The target is a DUF5678 domain-containing protein.

Target sequence: MKENMQNNLDLATMDSWYADHFEELLEKYAGKAIAVLNNEVVAVADTEQEADQLAREEHPNQVPLVLAIPTEEELVCLL

Starting nanobody, numbered sequentially along its chain: QVQLVESGGGLVQTGDSLRLSCAASGRTSDRSPMGWFRQAPGKERELVAAITWRFGITYYADFAKGRFTISRDNAKNMLYLRMSSLKPEDTAVYYCAAADSSGSNLLLGNPAYWGQGTQVTVSS

Modelled complex:
Amino acid sequence: MKENMQNNLDLATMDSWYADHFEELLEKYAGKAIAVLNNEVVAVADTEQEADQLAREEHPNQVPLVLAIPTEEELVCLL
Amino acid sequence: QVQLVESGGGLVQTGDSLRLSCAASGRTSDRSPMGWFRQAPGKERELVAAITWRFGITYYADFAKGRFTISRDNAKNMLYLRMSSLKPEDTAVYYCAAADSSGSNLLLGNPAYWGQGTQVTVSS
């Protein structure tokens, strides 16, 4: 029986995914919010709400995971 | 063992805002996702929102989009749900929930730990 891998995704694996791609995400999306489906960025916006909305409009039967990508300034201040 | 205690529920009016809090004690959930579920009368318990521990990656059910905000304070072991623009349909018992590393999955409705719940009632 084939199952949809997205429907079985564990939230804990998303932290690992983000850690593995962190440098790439910073380079591409610093200061933006992203929405993720199937380990792919499917929407980018200025806010999490906007990214969520864009992803759901494009993929209405799926529920995206959403996060804000820090700026380099935010990372330095947190360190 | 993890203990979850919700607070902040109550009777509010349509259009009001409310913030739920969940105090987590114990140490097994300090790196695991947490979330909020709700159960309205005559309905099954459903996931409202969830958030990961390390990077704060969030999930929101369709009905929560744009109205509810999940957050957590890892230093205080607190989980929050800010609910705005409340509707009578949001009336439910709200449960704090936590996953663990043993295969639980909040997105599948399978947390490892549950709180006792806090009632939210939204009147017309």

All structures and effects described here come from a prediction model, and real binding may differ.

The first trial swaps the nanobody's Pro33, in CDR1, for lysine. With P33K, predicted binding is weaker. The proline rests against the target's Leu11 and Ala12, while the lysine variant has no reliable placement on the target. A long, charged side chain probably suits this nonpolar spot poorly.

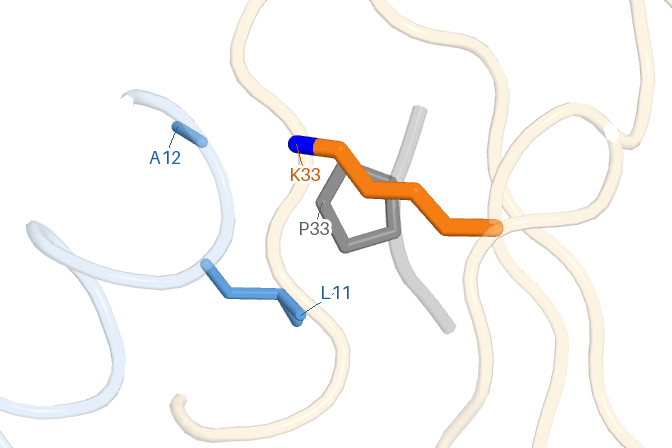
P33K beside the target's Leu11 and Ala12, with the old side chain in gray, the new one in orange and target residues in blue. Throughout, dashed lines are the polar contacts of just the one model drawn; the text counts only contacts that most of the models share.

Next comes P33I, which is predicted to bind more weakly. Isoleucine is nonpolar, yet the model again cannot settle on a complex. So hydrophobicity alone is not enough beside the target's Leu11 and Ala12, and room may be limited.

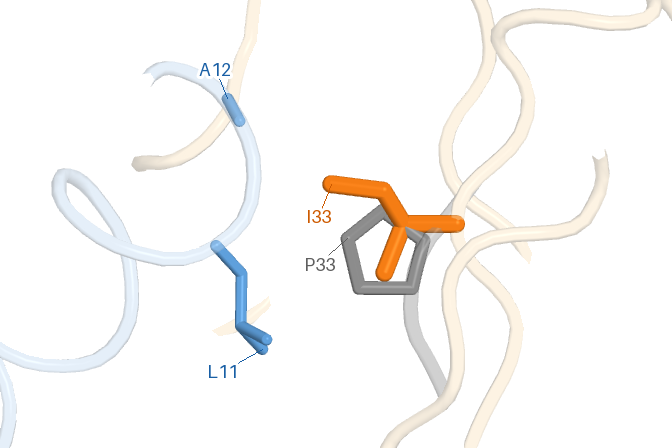
P33I with the target's Leu11 and Ala12.

Trial three pairs P33G with I57L in CDR2, and predicted binding is about unchanged. Glycine gives up the target's Ala12 and only grazes Leu11. Leucine keeps isoleucine's contacts with the target's Met14, Leu65 and Leu67 and adds Tyr18. Either both swaps are harmless or they offset each other. We keep the starting sequence as the working design.

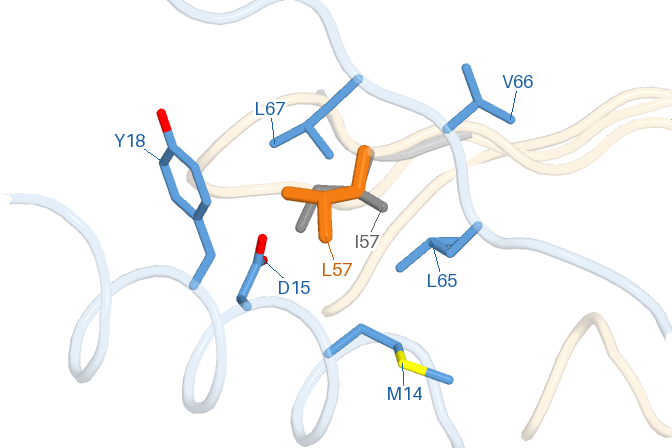
I57L among the target's Met14, Tyr18, Leu65 and Leu67.

Now we try I57N with L106I in CDR3. Predicted binding is weaker, and the pose becomes uncertain. Asparagine would bring a polar amide to the target's greasy Met14, Leu65 and Leu67, while isoleucine changes the shape of a side chain lying against its Leu11. Either could be responsible.

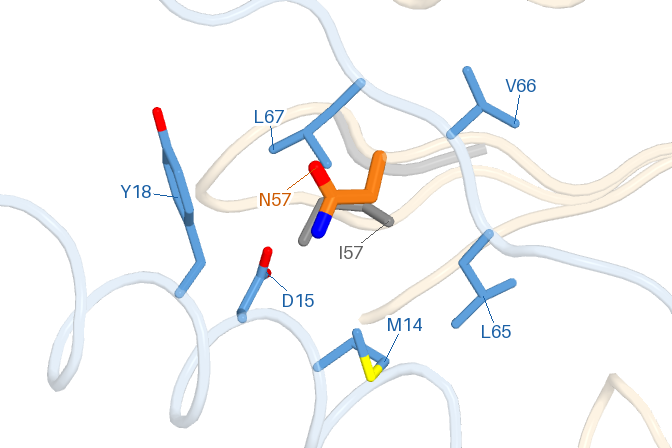
I57N, overlaid on the earlier design's pose, with the target's Met14, Leu65 and Leu67.

Two CDR2 swaps, T52Y and F55L, together give weaker predicted binding. The nanobody's Thr52 touches the target's Leu11 and hydrogen-bonds to Asp15, while its Phe55 lies against Asp15, Tyr18 and Ala19. The variant has no dependable pose. Tyrosine may be too bulky, or leucine may cover that helix less well than a flat ring.

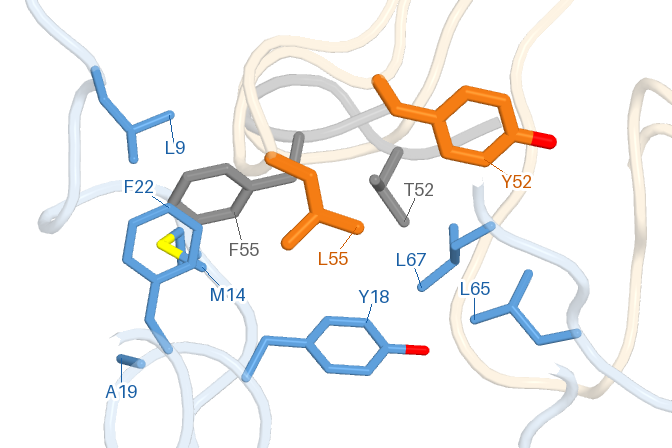
T52Y and F55L near the target's Met14, Tyr18 and Ala19.

Trial six combines P33V with N105Y in CDR3, and the pair is predicted to bind more weakly, with no trustworthy complex to inspect. Valine branches close to the backbone, like the isoleucine tried there earlier. Tyrosine removes an amide that hydrogen-bonds to the backbone of the target's Leu9. We cannot separate the two effects.

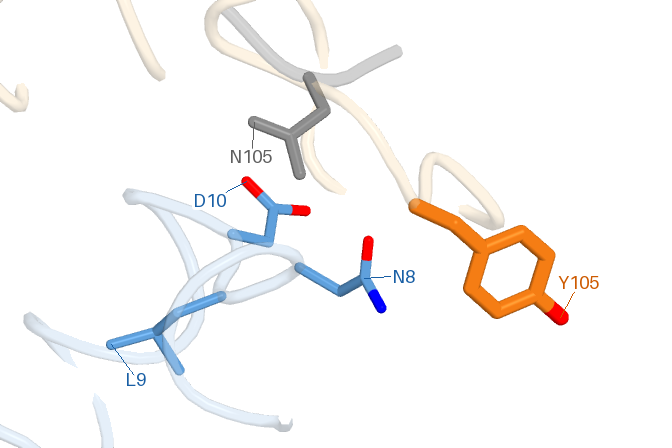
N105Y, overlaid on the earlier design's pose, beside the target's Asn8, Leu9 and Asp10.

With T58F in CDR2 and L108D in CDR3, predicted binding stays much the same. Threonine holds the backbone of the target's Val66 through both its own backbone and its side chain. Phenylalanine keeps only the backbone bond, but leans on Val66 and Glu48, perhaps a fair exchange. The nanobody's Leu108 only brushes the target's Asn7 and Asn8, and aspartate finds no lasting contact.

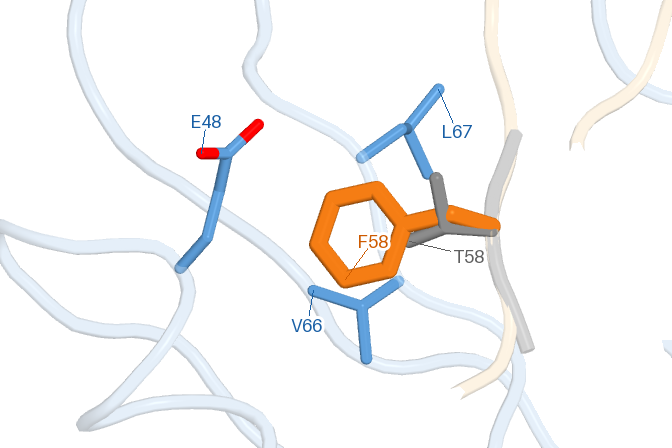
T58F with the target's Glu48, Val66 and Leu67.

Trial eight is T58R alone, and predicted binding is much stronger. Arginine preserves the backbone pairing with the target's Val66 and forms a salt bridge to its Glu48. Phenylalanine reaches that glutamate too, so the matching charge is the likely advantage. In the nanobody's framework, Tyr60 now settles against the target's Val66, and Lys65 loses a close approach between its positive charge and that of the target's Arg56. This becomes the working design.

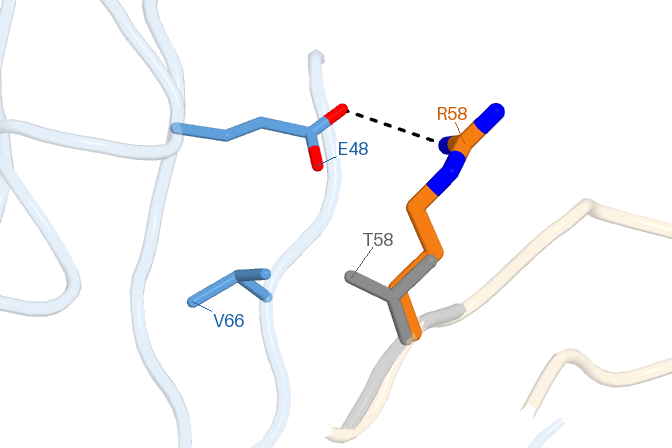
T58R with the target's Glu48 and Val66.

On that background, L107I and L108K in CDR3 are predicted to bind more tightly. Where Leu107 meets only the target's Leu11, isoleucine also meets Leu9, widening a nonpolar contact. At nanobody position 108, a faint touch on the target's Asn8 becomes an equally faint one on Asn7. The added packing is a plausible cause, though neither swap is tested alone. Both join the working design.

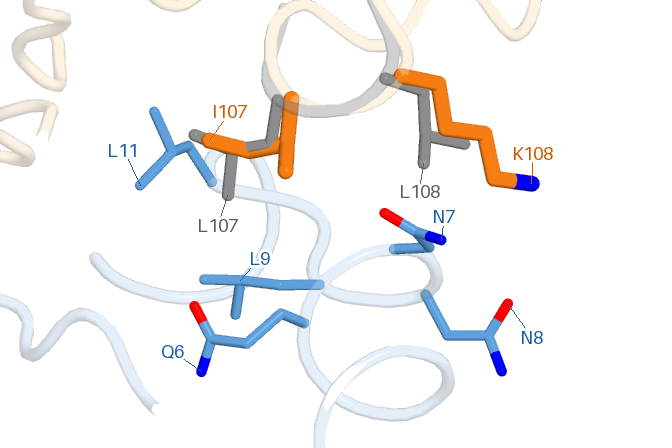
L107I and L108K near the target's Asn7, Asn8, Leu9 and Leu11.

Then come A50F and R58Q, both in CDR2. Predicted binding is much weaker, and the model loses confidence in the pose. Neutral glutamine cannot make the salt bridge to the target's Glu48. Meanwhile, a large ring replaces an alanine that just reaches the target's Leu11, and may crowd the interface.

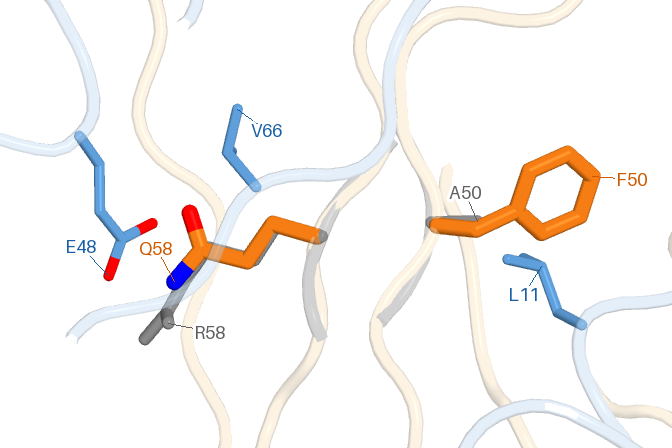
A50F and R58Q, overlaid on the earlier design's pose, with the target's Leu11, Glu48 and Val66.

Trial eleven, I57L with I107P, leaves predicted binding roughly where it is. Leucine still sits on the target's Met14, Leu65 and Leu67, and proline still covers its Leu9 and Leu11, so both sites seem to accept another nonpolar shape. Elsewhere, the nanobody's Lys65 gains a hydrogen bond to the target's Gln53, while its Thr52 stops packing against Asp15. Neither swap is kept.

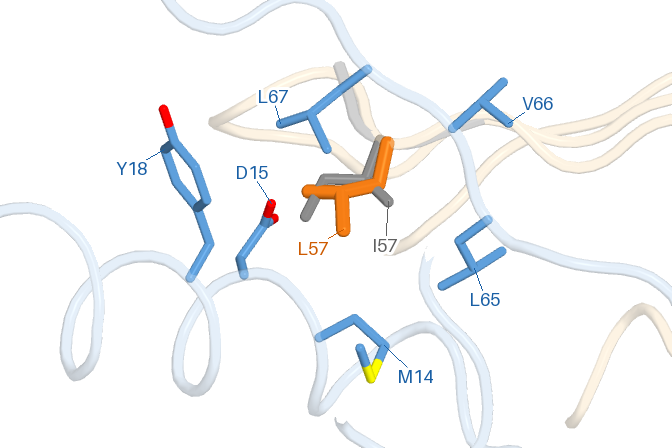
I57L with the target's Met14, Leu65 and Leu67.

When I57L is paired with Y59K, also in CDR2, the nanobody is predicted to bind far more weakly, and no convincing complex emerges. Its Tyr59 normally lies across the target's Val63 and Leu65. Since I57L has appeared twice without a net cost, suspicion falls on the lysine, which trades a broad ring for a charge at a hydrophobic surface.

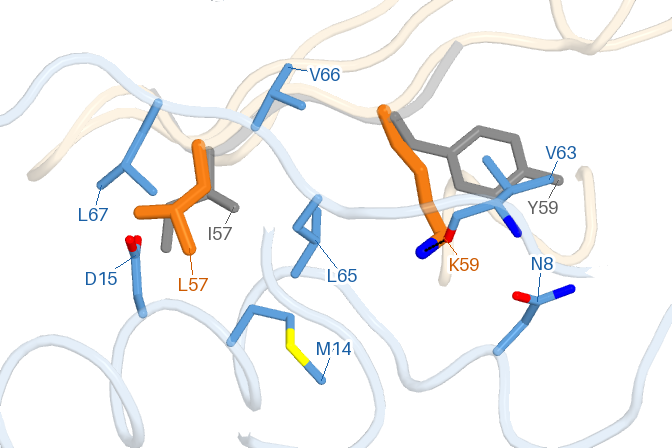
I57L and Y59K near the target's Met14, Val63, Leu65 and Leu67.

The single CDR2 swap R54L makes little difference to predicted binding. Leucine, like arginine, rests against the target's Asp15 and hydrogen-bonds to it through the backbone. The arginine makes no salt bridge there, which may explain why its charge is dispensable. The working design stays as it is.

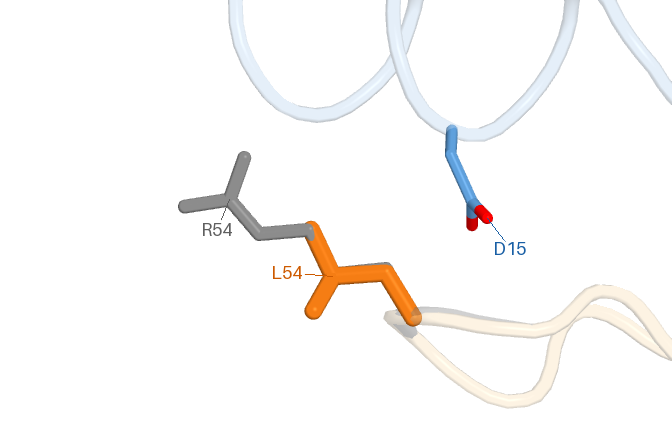
R54L beside the target's Asp15.

For F55R with I57V, predicted binding is far weaker, and the placement is unreliable. Arginine removes the ring that covers the target's Tyr18 and Ala19, and valine offers one carbon less to its Met14, Leu65 and Leu67. Both could erode the nonpolar packing of CDR2, in shares we cannot assign.

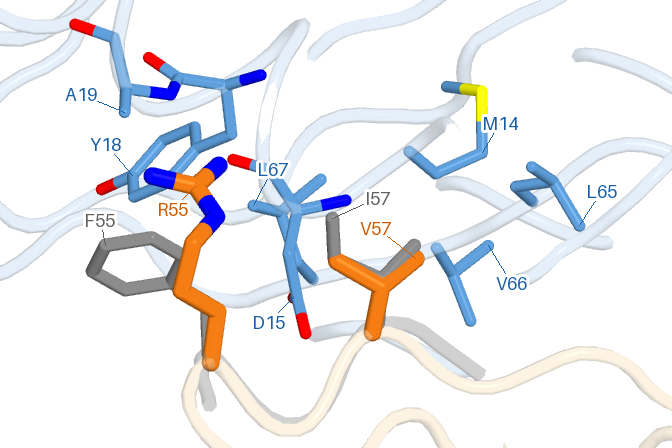
F55R and I57V, overlaid on the earlier design's pose, with the target's Met14, Tyr18, Ala19, Leu65 and Leu67.

Trial fifteen makes N105D and I107L, and the result is predicted to bind much more weakly. The restored leucine touches the target's Leu9 and Leu11, just as isoleucine does, so that extra contact is not unique to isoleucine. Aspartate, however, loses the hydrogen bond to the backbone of the target's Leu9 and puts a negative charge near its Asp10. That makes N105D the likelier cause.

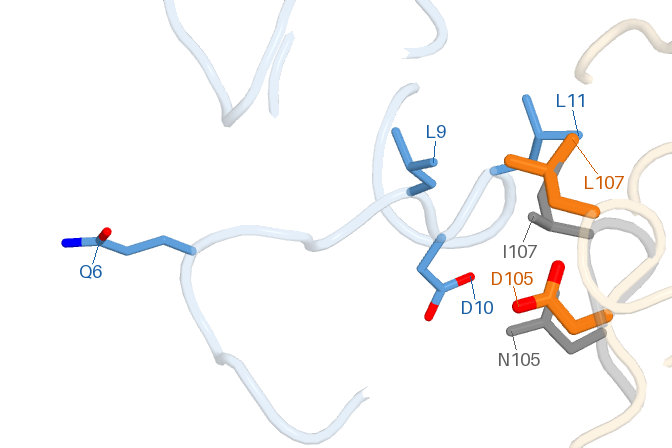
N105D and I107L with the target's Leu9, Asp10 and Leu11.

With N105W alone, predicted binding is much weaker. Tryptophan loses the bond to the target's Leu9 and makes no stable contact of its own. The nanobody's Pro33 also slips off the target's Ala12, and its Ile107 off Leu9. Tryptophan is uncharged, so repulsion cannot be the whole story at this position; the small amide probably helps seat the loop.

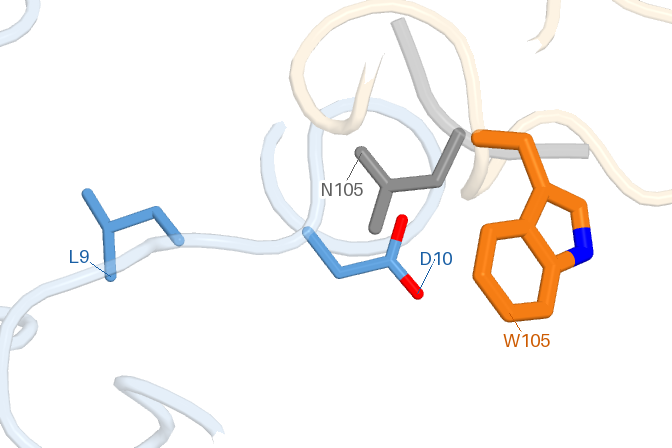
N105W beside the target's Leu9 and Asp10.

The best design overall is the one from trial nine, carrying T58R, L107I and L108K. It is predicted to bind much more tightly than the starting nanobody, with a confidently modelled interface.

Final sequence: QVQLVESGGGLVQTGDSLRLSCAASGRTSDRSPMGWFRQAPGKERELVAAITWRFGIRYYADFAKGRFTISRDNAKNMLYLRMSSLKPEDTAVYYCAAADSSGSNLIKGNPAYWGQGTQVTVSS

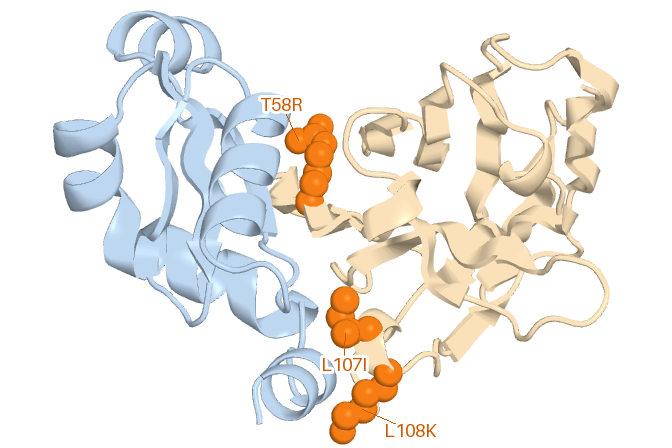
The whole final complex, with the target in pale blue, the nanobody in pale orange and the side chains changed by T58R, L107I and L108K as orange spheres.

So what does this target want? The predictions favor a nanobody whose CDR2 pairs its backbone with the target's Val66 and offers Glu48 a positive charge, with Arg58 the clearest single gain. On either side, they favor isoleucine or leucine at nanobody position 57 and tyrosine at 59, covering the target's Met14, Val63, Leu65 and Leu67. The target's Asp15 takes hydrogen bonds from the nanobody's Thr52 and the backbone of residues 53 to 55, with Phe55 lying over the target's Tyr18 and Ala19. A salt bridge from framework Asp62 to the target's Arg56 is also retained.

Around the target's Leu9, Leu11 and Ala12, the predictions favor a compact residue such as proline at nanobody position 33, a nonpolar one at 107, and asparagine at 105. Nanobody position 54 accepts leucine, and 108 makes little contact.

They disfavor longer or branched side chains at nanobody position 33, and bulk or negative charge at 105. Large rings at 50 and 52, loss of the rings at 55 and 59, and a polar or smaller residue at 57 also look risky, though that evidence comes only from paired swaps.